Substitutions in an antibody Fv modelled against an HD-GYP domain

The target was a bacterial HD-GYP domain-containing protein, of which the sequence studied may represent a single domain.

Target sequence: MALGDVYDALISRRVYKPPFSHRRAVEIIQEGRGGHFDPQVVDAFIACQEDLRQIALAHANHQDELEALEQTDDRRLTYSR

Starting Fv: VH: EVQLVESGAEVKKPGASVKVSCKASGYTFTDYDMHWVRQAPGQRLEWMGWINPKNGNTKYSQKFQDRVTITRDTSASTAYMELSSLRSEDTAIYYCARPILDPNDPAFLYRLYVFLYWGQGTLVTVSS VL: QSALTQPASVSGSPGQSITISCTGTSSDIGDDYLVSWFQQHPGKAPKLMLYDDDERPSGVSSRFSGSKSGNTASLTISGLQAEDEADYYCSSKALGRGAVFGGGTKLTVL

Modelled complex:
């Protein structure tokens, strides 16, 4: 499964669960680096993560998806829901 | 039926090493990560690390990374945990544990630490 | 590693409901981090009772339920039975470093 598809699934609203923040989705993908994902593929994802976040923002359909995509680093976690 | 069967209890002296095995059955061994979790007497559970048995790659808890080595033998469907430079505070029950995982679901990554199946535990006693 | 805080003990009578809390920081719990609950009888391996805050694995009684509000997760056991007497641990992922467990709660059924 492509990392872009994994990222989209993580930041998308689910029927019974809120979406993960951008920061958390990136963290989950990084934890798979070298274990479940090729390191080079993860490094390419990390290098273009802002582009992916902007594409997701343009297609977000719910307020909680928009708010999750705005959480990009740990210094902002006091705004978590 | 999924089963994780660990090797028998060990008694070790300080400074020695111990290697605990965990034989898996009832599923495709290489499809699921294997974790090691320990519990000292009267204390909380403590995660030590995991191995991806497909490629042998590992991740270790920062506390143990200098002393723990997790390996596997895919032909035997067996994972191993070796802890070196043993101290008395390493006296604990050592468990292998398998995540609930659905490998085809993107959610498997955030369920990596959802431990559905456990070995019976291996008591390791470190005494002088 | 971050600590998840649980009460040391709780008790209840057969047939009653009890709730066990698990409190962390927003980096341990909250919307981004999902909580699991484990039951452990003396001398036995832990058993997964809940994951993803409120999901039951196959074979776990619906008497066990979970919720989460802010940085506190809760395990509720309704219709309390003698066999529910055990230690209960919450767990979560801590700061991208693997699993962290609470200190445990001893449930006594009187």

The site combined helical residues, including nonpolar Leu10 and Ile28 and charged Arg23, Arg24, Glu27 and Glu31, with loops bearing Lys17, Phe20, Ser21 and the stretch from Gly34 to Phe37. Heavy-chain residues are prefixed H:, light-chain residues L:, and target residues have no prefix; numbering is sequential along each chain rather than by an antibody scheme. Every structure and binding outcome here came from computation, not experiment. Each mutant was built from and compared with the incumbent, the best design up to that point.

1. Carrying L:D32W, the Fv was predicted to be a weaker binder than the starting design. L:Asp32 in CDR-L1 had hydrogen-bonded to the side chain and backbone of Ser21 and lain against Arg24, which its own backbone also bonded. The mutant could not be placed reliably on the target. A bulky indole was presumably a poor replacement for a small carboxylate at this polar, basic patch.

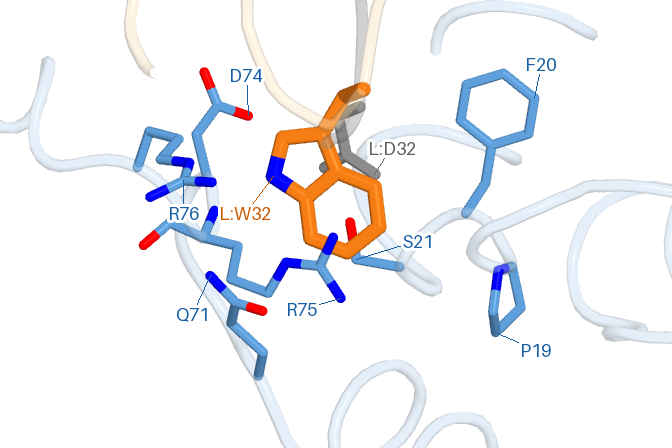
L:D32W near Pro19, Phe20 and Ser21, with the old side chain in gray, the new one in orange and target residues in blue. Only one of the repeated predictions is pictured each time, with dashes for its possible hydrogen bonds; the text counts only contacts that most of the models share.

2. Once H:Y110P was in the sequence, predicted affinity was about unchanged. Proline at this CDR-H3 position kept the tyrosine's contacts with Leu10 and Phe20 and added Tyr16. The pose shifted, bringing neighbouring loop residues to Tyr16, while H:Asn57 replaced H:Asn52 and H:Asn55 in bonding to the Gly35 backbone. Gains and losses apparently balanced, and the tyrosine was retained.

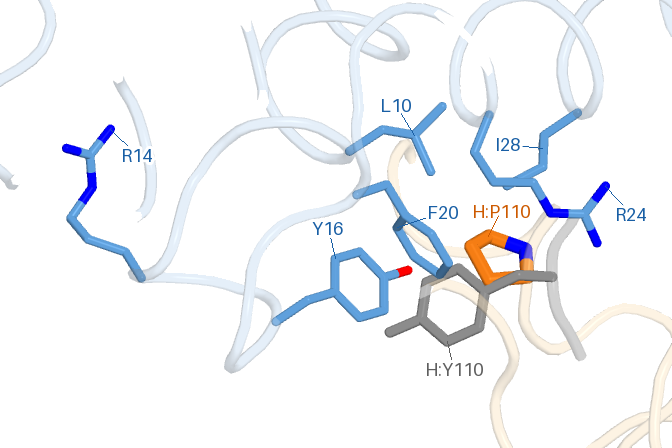
H:Y110P with Leu10, Tyr16 and Phe20.

3. Together, H:N55G, H:P106L, H:Y113R and L:Y33F were computed to destabilize the complex. No dependable binding geometry emerged. The set removed the amide that had bonded to the Gly35 backbone and the hydroxyl that had bonded to Arg23 and Glu27. It also replaced the proline resting on Met1 and Ala9 and a tyrosine at the edge of Glu31, so no single cause could be identified.

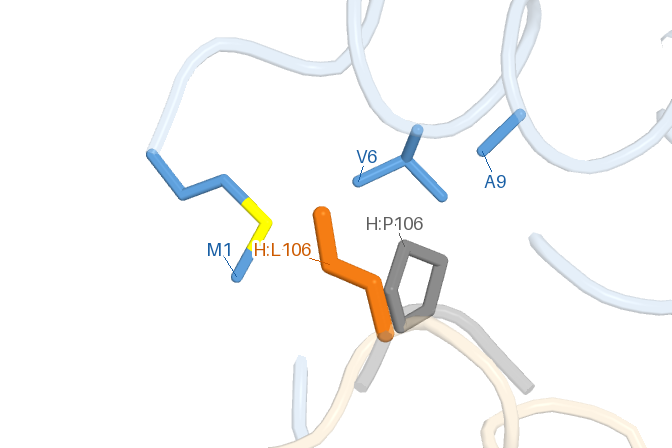
H:P106L beside Met1, Val6 and Ala9.

4. Within the binder, the L:K93Q change increased predicted affinity for the target. L:Lys93 in CDR-L3 had formed a salt bridge with Glu31 but also sat close to the positive charge of Arg24. Glutamine gave up the salt bridge and made a backbone hydrogen bond to Arg24, while H:Asp33 and H:Leu112 lost some packing against His36. Relief of the repulsion probably outweighed these losses, and the mutant became the incumbent.

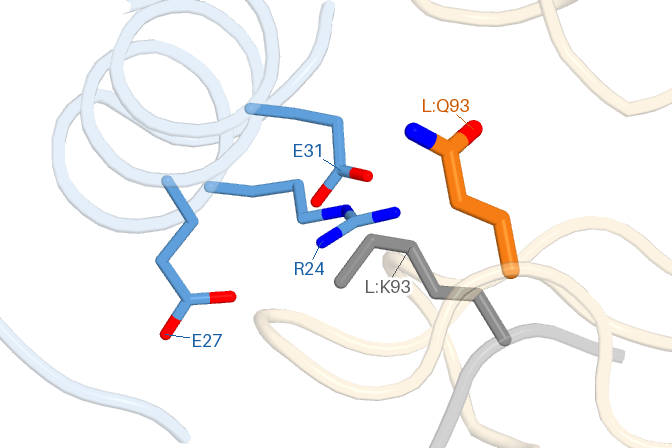
L:K93Q with Arg24, Glu27 and Glu31.

5. Taken as a set, H:F108N, H:L109I, H:Y113R and L:D32A appeared to disfavor binding in the model. H:Asn108 lost the phenylalanine's contact with His36, and L:Ala32 only grazed Phe20 and Arg24, leaving Ser21 unbonded. In a shifted pose, H:Ile109 kept Phe37 but exchanged Ile28 and Gly32 for Val6, Leu10 and His36. H:Arg113 made a salt bridge to Glu31 in place of the tyrosine's hydrogen bond and packing, which apparently could not offset the losses.

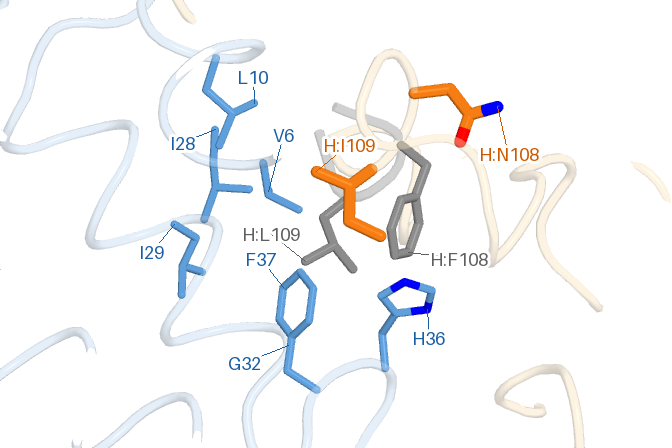
H:L109I and H:F108N with Val6, Leu10, Ile28, His36 and Phe37.

6. With H:D33Y, the Fv was expected to bind more weakly than the incumbent. The CDR-H1 aspartate had hydrogen-bonded to His36, whereas tyrosine lay against Gly35 and bonded to the backbone of that loop. Elsewhere, H:Trp50 lost its contact with His36, and H:Lys59 and L:Asp52 lost hydrogen bonds to Arg33 and Lys17. The larger ring may have won local contacts by unsettling the rest of the interface.

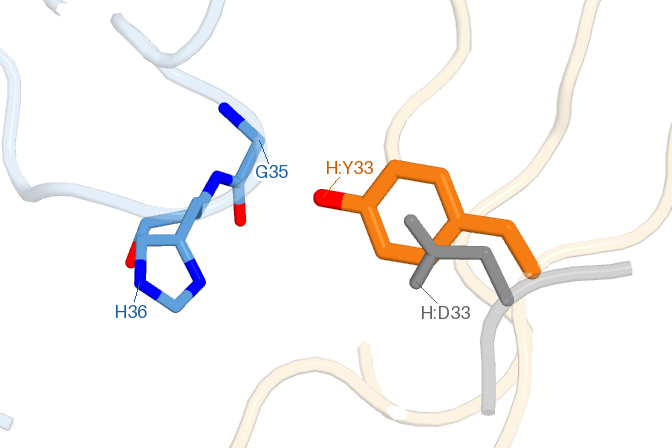
H:D33Y beside Gly35 and His36.

7. Once H:N57Q and H:K59E were introduced into CDR-H2, computed affinity was lower. H:Asn57 had bonded to the Gly34 backbone and touched Gly35, but the longer glutamine merely rested against Gly34. H:Glu59 lost the lysine's bond to the Arg33 backbone, as expected of a side chain that accepts rather than donates hydrogen bonds. Glu31 also lost its bond to H:Tyr113, though it gained one to L:Gln93. Either substitution could have been responsible.

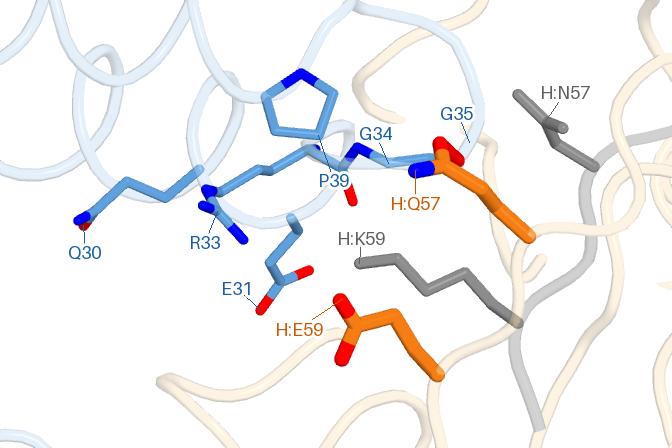
H:N57Q and H:K59E near Glu31, Arg33, Gly34 and Gly35.

8. The predicted effect of H:P106S was to destabilize the complex. The CDR-H3 proline had leaned on Met1, whereas serine found no lasting partner. Contacts of H:Trp50 with His36, L:Asp52 with Lys17 and L:Gln93 with Arg24 also lapsed. Proline probably supplied both a compact nonpolar surface and a backbone restraint that helped position the loop.

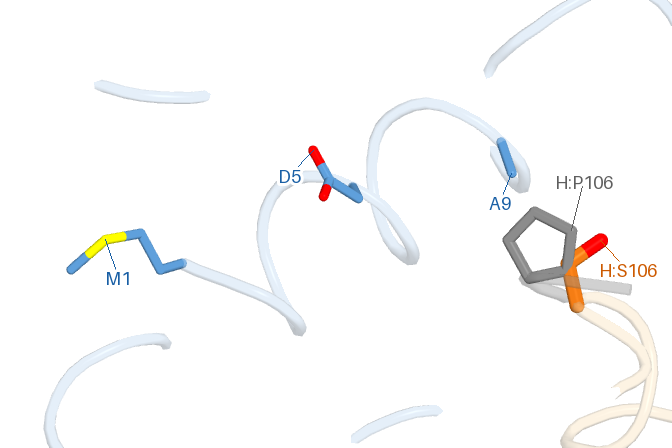
H:P106S with Met1, Asp5 and Ala9.

9. The paired H:P103W and H:Y113S changes decreased the modelled affinity. H:Pro103 had only brushed Met1; tryptophan reached His36, and L:Asp31 gained contact with Pro18. H:Ser113, however, lost both the hydrogen bond and the packing that tyrosine had offered Glu31. Serine was plausibly too short to present its hydroxyl there, although replacing a loop proline may also have carried a cost.

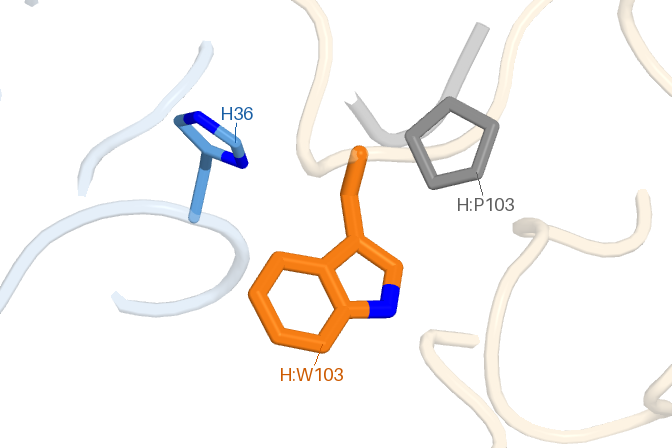
H:P103W beside His36, with the old binder laid onto the new pose.

10. Taken together, H:F108G, H:Y110W, L:Y33W and L:L95P appeared computationally to disfavor binding. H:Gly108 lost His36, while H:Trp110 matched the tyrosine's contacts with Leu10, Arg14 and Phe20. L:Trp33 spread across Phe20, Arg24 and Ile28 but made no hydrogen bond to Glu27, and L:Pro95 added Ile28 and Glu31 to its contact with Glu27. L:Asp32 gained a salt bridge with Arg24 but released Ser21. Wider packing did not seem to compensate for the lost polar contacts.

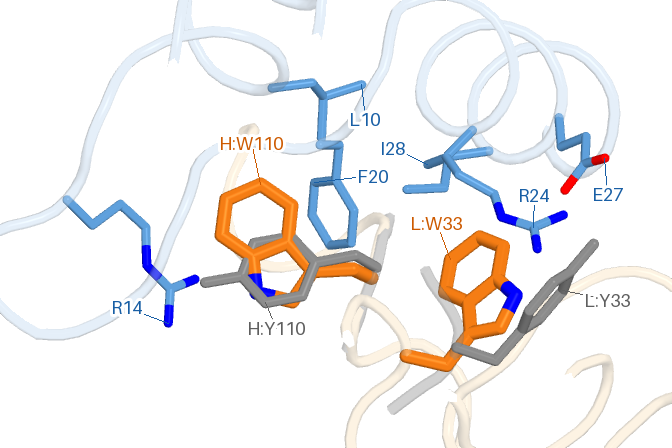
H:Y110W and L:Y33W with Leu10, Arg14, Phe20, Arg24, Glu27 and Ile28.

11. Carrying H:P106F and L:Y33V, the Fv was predicted to be a far weaker binder than the incumbent. Its position on the target was too uncertain to assign contacts. Phenylalanine removed the proline's restraint beside Met1, and valine could neither cover Arg24 as tyrosine had nor hydrogen-bond to Glu27. Both were plausible liabilities, but their shares remained unknown.

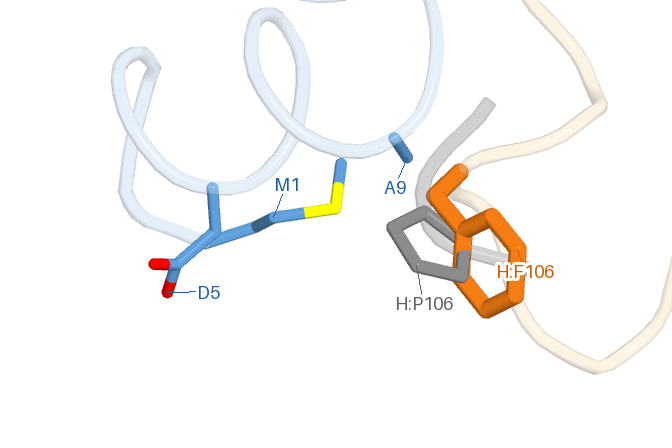
H:P106F near Met1, Asp5 and Ala9.

12. Once L:L34Y and L:L95R were in the sequence, predicted affinity was higher. Each kept its predecessor's partner, Phe20 for L:Tyr34 and Glu27 for L:Arg95. The salt bridge to Lys17 passed from L:Asp54 to L:Asp52, H:Asp33 regained packing against His36, and H:Tyr110 lost Leu10. An aromatic ring might suit Phe20, and a positive charge Glu27, but the contacts did not clearly explain the gain. Both substitutions entered the incumbent.

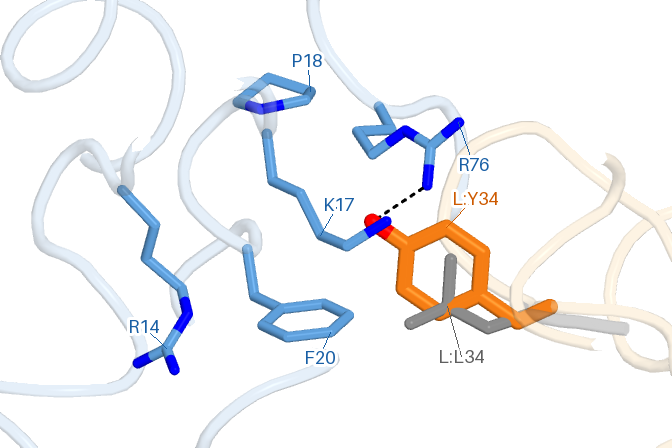
L:L34Y with Arg14, Lys17, Pro18 and Phe20.

13. The combination of L:D32M, L:Y33R, L:Y34R and L:G96R was computed to destabilize the complex severely. No trustworthy model of the bound state resulted. The substitutions removed the groups that had bonded to Ser21, Arg23 and Glu27, replaced the ring against Phe20, and enlarged a glycine at the margin of Glu31. Losing an acid while adding arginines near Arg23 and Arg24 probably created repulsion as well.

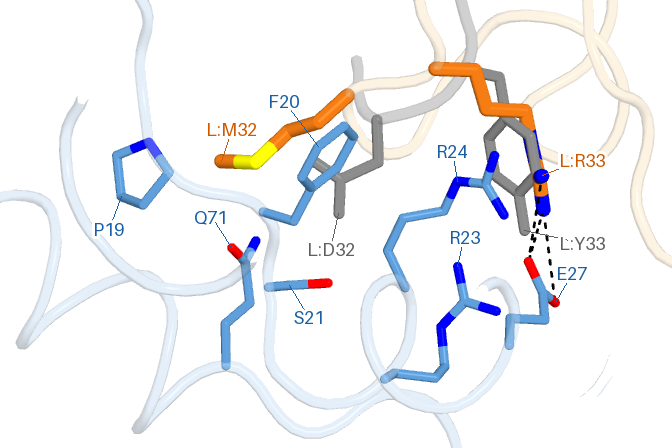
L:D32M and L:Y33R near Phe20, Ser21, Arg23, Arg24 and Glu27.

14. Within the binder, H:N57T, H:L101G, H:L109T and L:D32E jointly increased predicted affinity. L:Glu32 preserved the aspartate's bonds to Ser21 and Arg24 and added a salt bridge with Arg23 and contact with Phe20. H:Thr109 kept Phe37 and exchanged His36 for Val6, H:Thr57 moved from Gly35 to Gly34, and H:101 made no persistent contact before or after. The pose shifted, drawing H:Trp50 and H:Asn52 to Gly34 and taking H:Asp33 from His36 to Gly35. The longer reach of glutamate was an attractive explanation, but it was not tested alone. The whole set was carried forward.

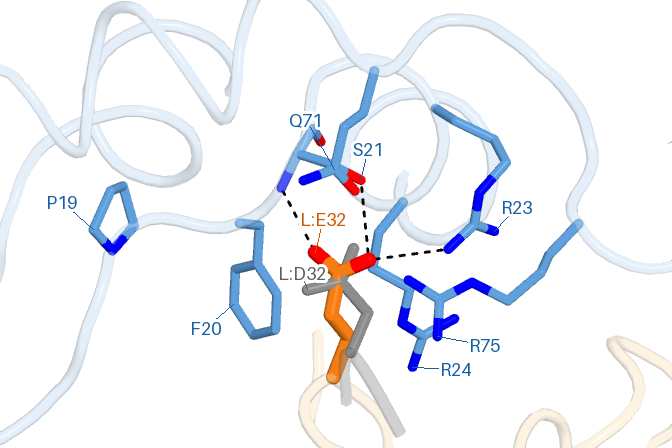
L:D32E with Phe20, Ser21, Arg23 and Arg24.

15. Taken on its own, H:D31N appeared to be binding-neutral in the model. Neither aspartate nor asparagine at this CDR-H1 position held a contact with the target, which probably explained why the charge mattered little. The incumbent was kept.

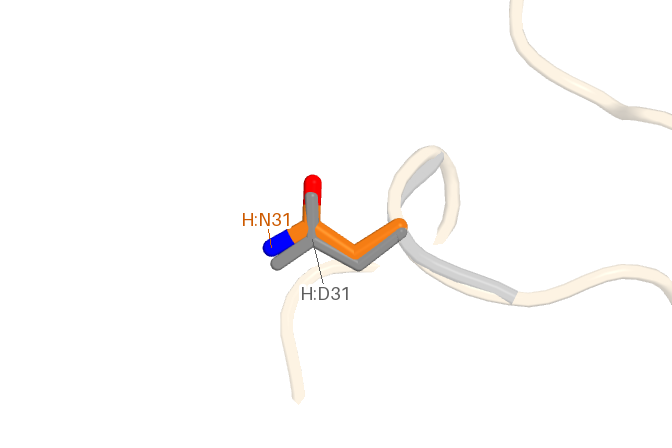
H:D31N, with no target residue close enough to be drawn.

16. Bearing H:T109K and H:Y110F, the Fv was expected to bind far more weakly than the incumbent. H:Lys109 kept Val6 and Phe37 and added His36, while H:Phe110 kept Leu10 and Ile28 but lost Phe20. H:Asp33, H:Trp50 and L:Tyr34 also lost contacts, although H:Thr57 gained a bond to the Gly34 backbone. Placing a charge among nonpolar residues was a likely penalty, and proline had earlier done without the H:110 hydroxyl, but the two effects were not separated.

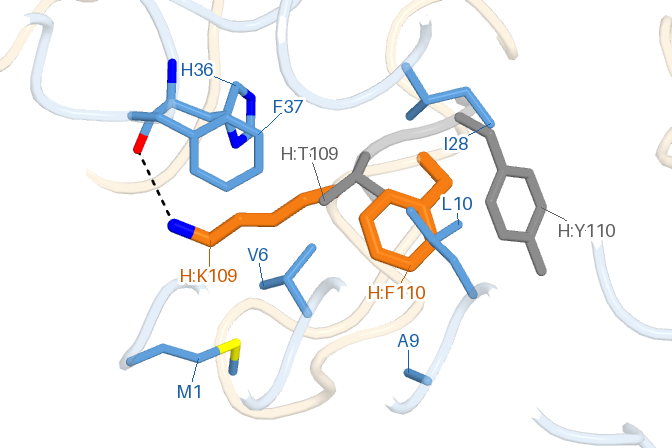
H:Y110F and H:T109K with Val6, Leu10, Ile28, His36 and Phe37.

The best design was mutant 14, which carried H:N57T, H:L101G, H:L109T, L:D32E, L:L34Y, L:K93Q and L:L95R. It was predicted to bind far better than the starting Fv, through a confidently modelled interface.

Final Fv: VH: EVQLVESGAEVKKPGASVKVSCKASGYTFTDYDMHWVRQAPGQRLEWMGWINPKNGTTKYSQKFQDRVTITRDTSASTAYMELSSLRSEDTAIYYCARPIGDPNDPAFTYRLYVFLYWGQGTLVTVSS VL: QSALTQPASVSGSPGQSITISCTGTSSDIGDEYYVSWFQQHPGKAPKLMLYDDDERPSGVSSRFSGSKSGNTASLTISGLQAEDEADYYCSSQARGRGAVFGGGTKLTVL

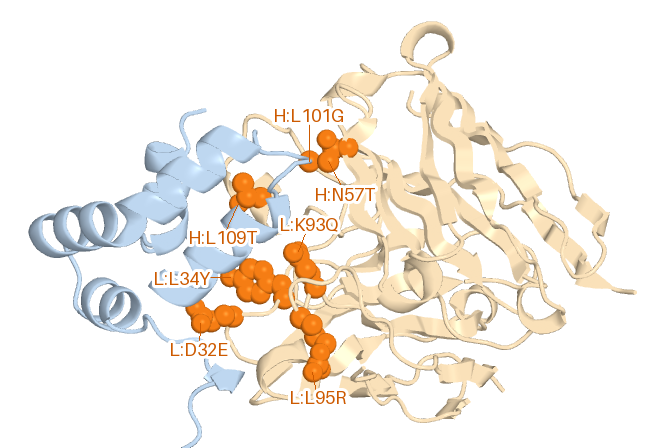
The whole final complex, with the target in pale blue, the binder in pale orange and side chains that differ from the start as orange spheres.

Overall, the predictions favored a CDR-L1 that complemented the target's basic patch, with an acid at L:32 for Ser21, Arg23 and Arg24, tyrosine at L:33 for Arg23 and Glu27, and tyrosine at L:34 against Phe20. Acidic CDR-L2 residues served Lys17, and neutral glutamine was preferred to lysine at L:93. Arginine at L:95 belonged to a favorable pair, although it finally lay near the like charge of Arg76. In CDR-H3, the models favored proline at H:106 beside Met1 and Ala9, an uncharged residue such as threonine at H:109, and a ring at H:110 reaching Leu10 and Phe20. The final interface also relied on H:Phe108 against His36, H:Tyr113 and H:Lys59 at Glu31, and H:Trp50 and H:Asn52 along Gly34 and Gly35. Much of this evidence came from combined substitutions; the firmest single-site warnings were against tryptophan at L:32, tyrosine at H:33 and serine at H:106. More broadly, the predictions argued against positive charge near Arg23 and Arg24 or beside Val6 and Phe37, and against trading the CDR-L1 hydrogen bonds for bulk.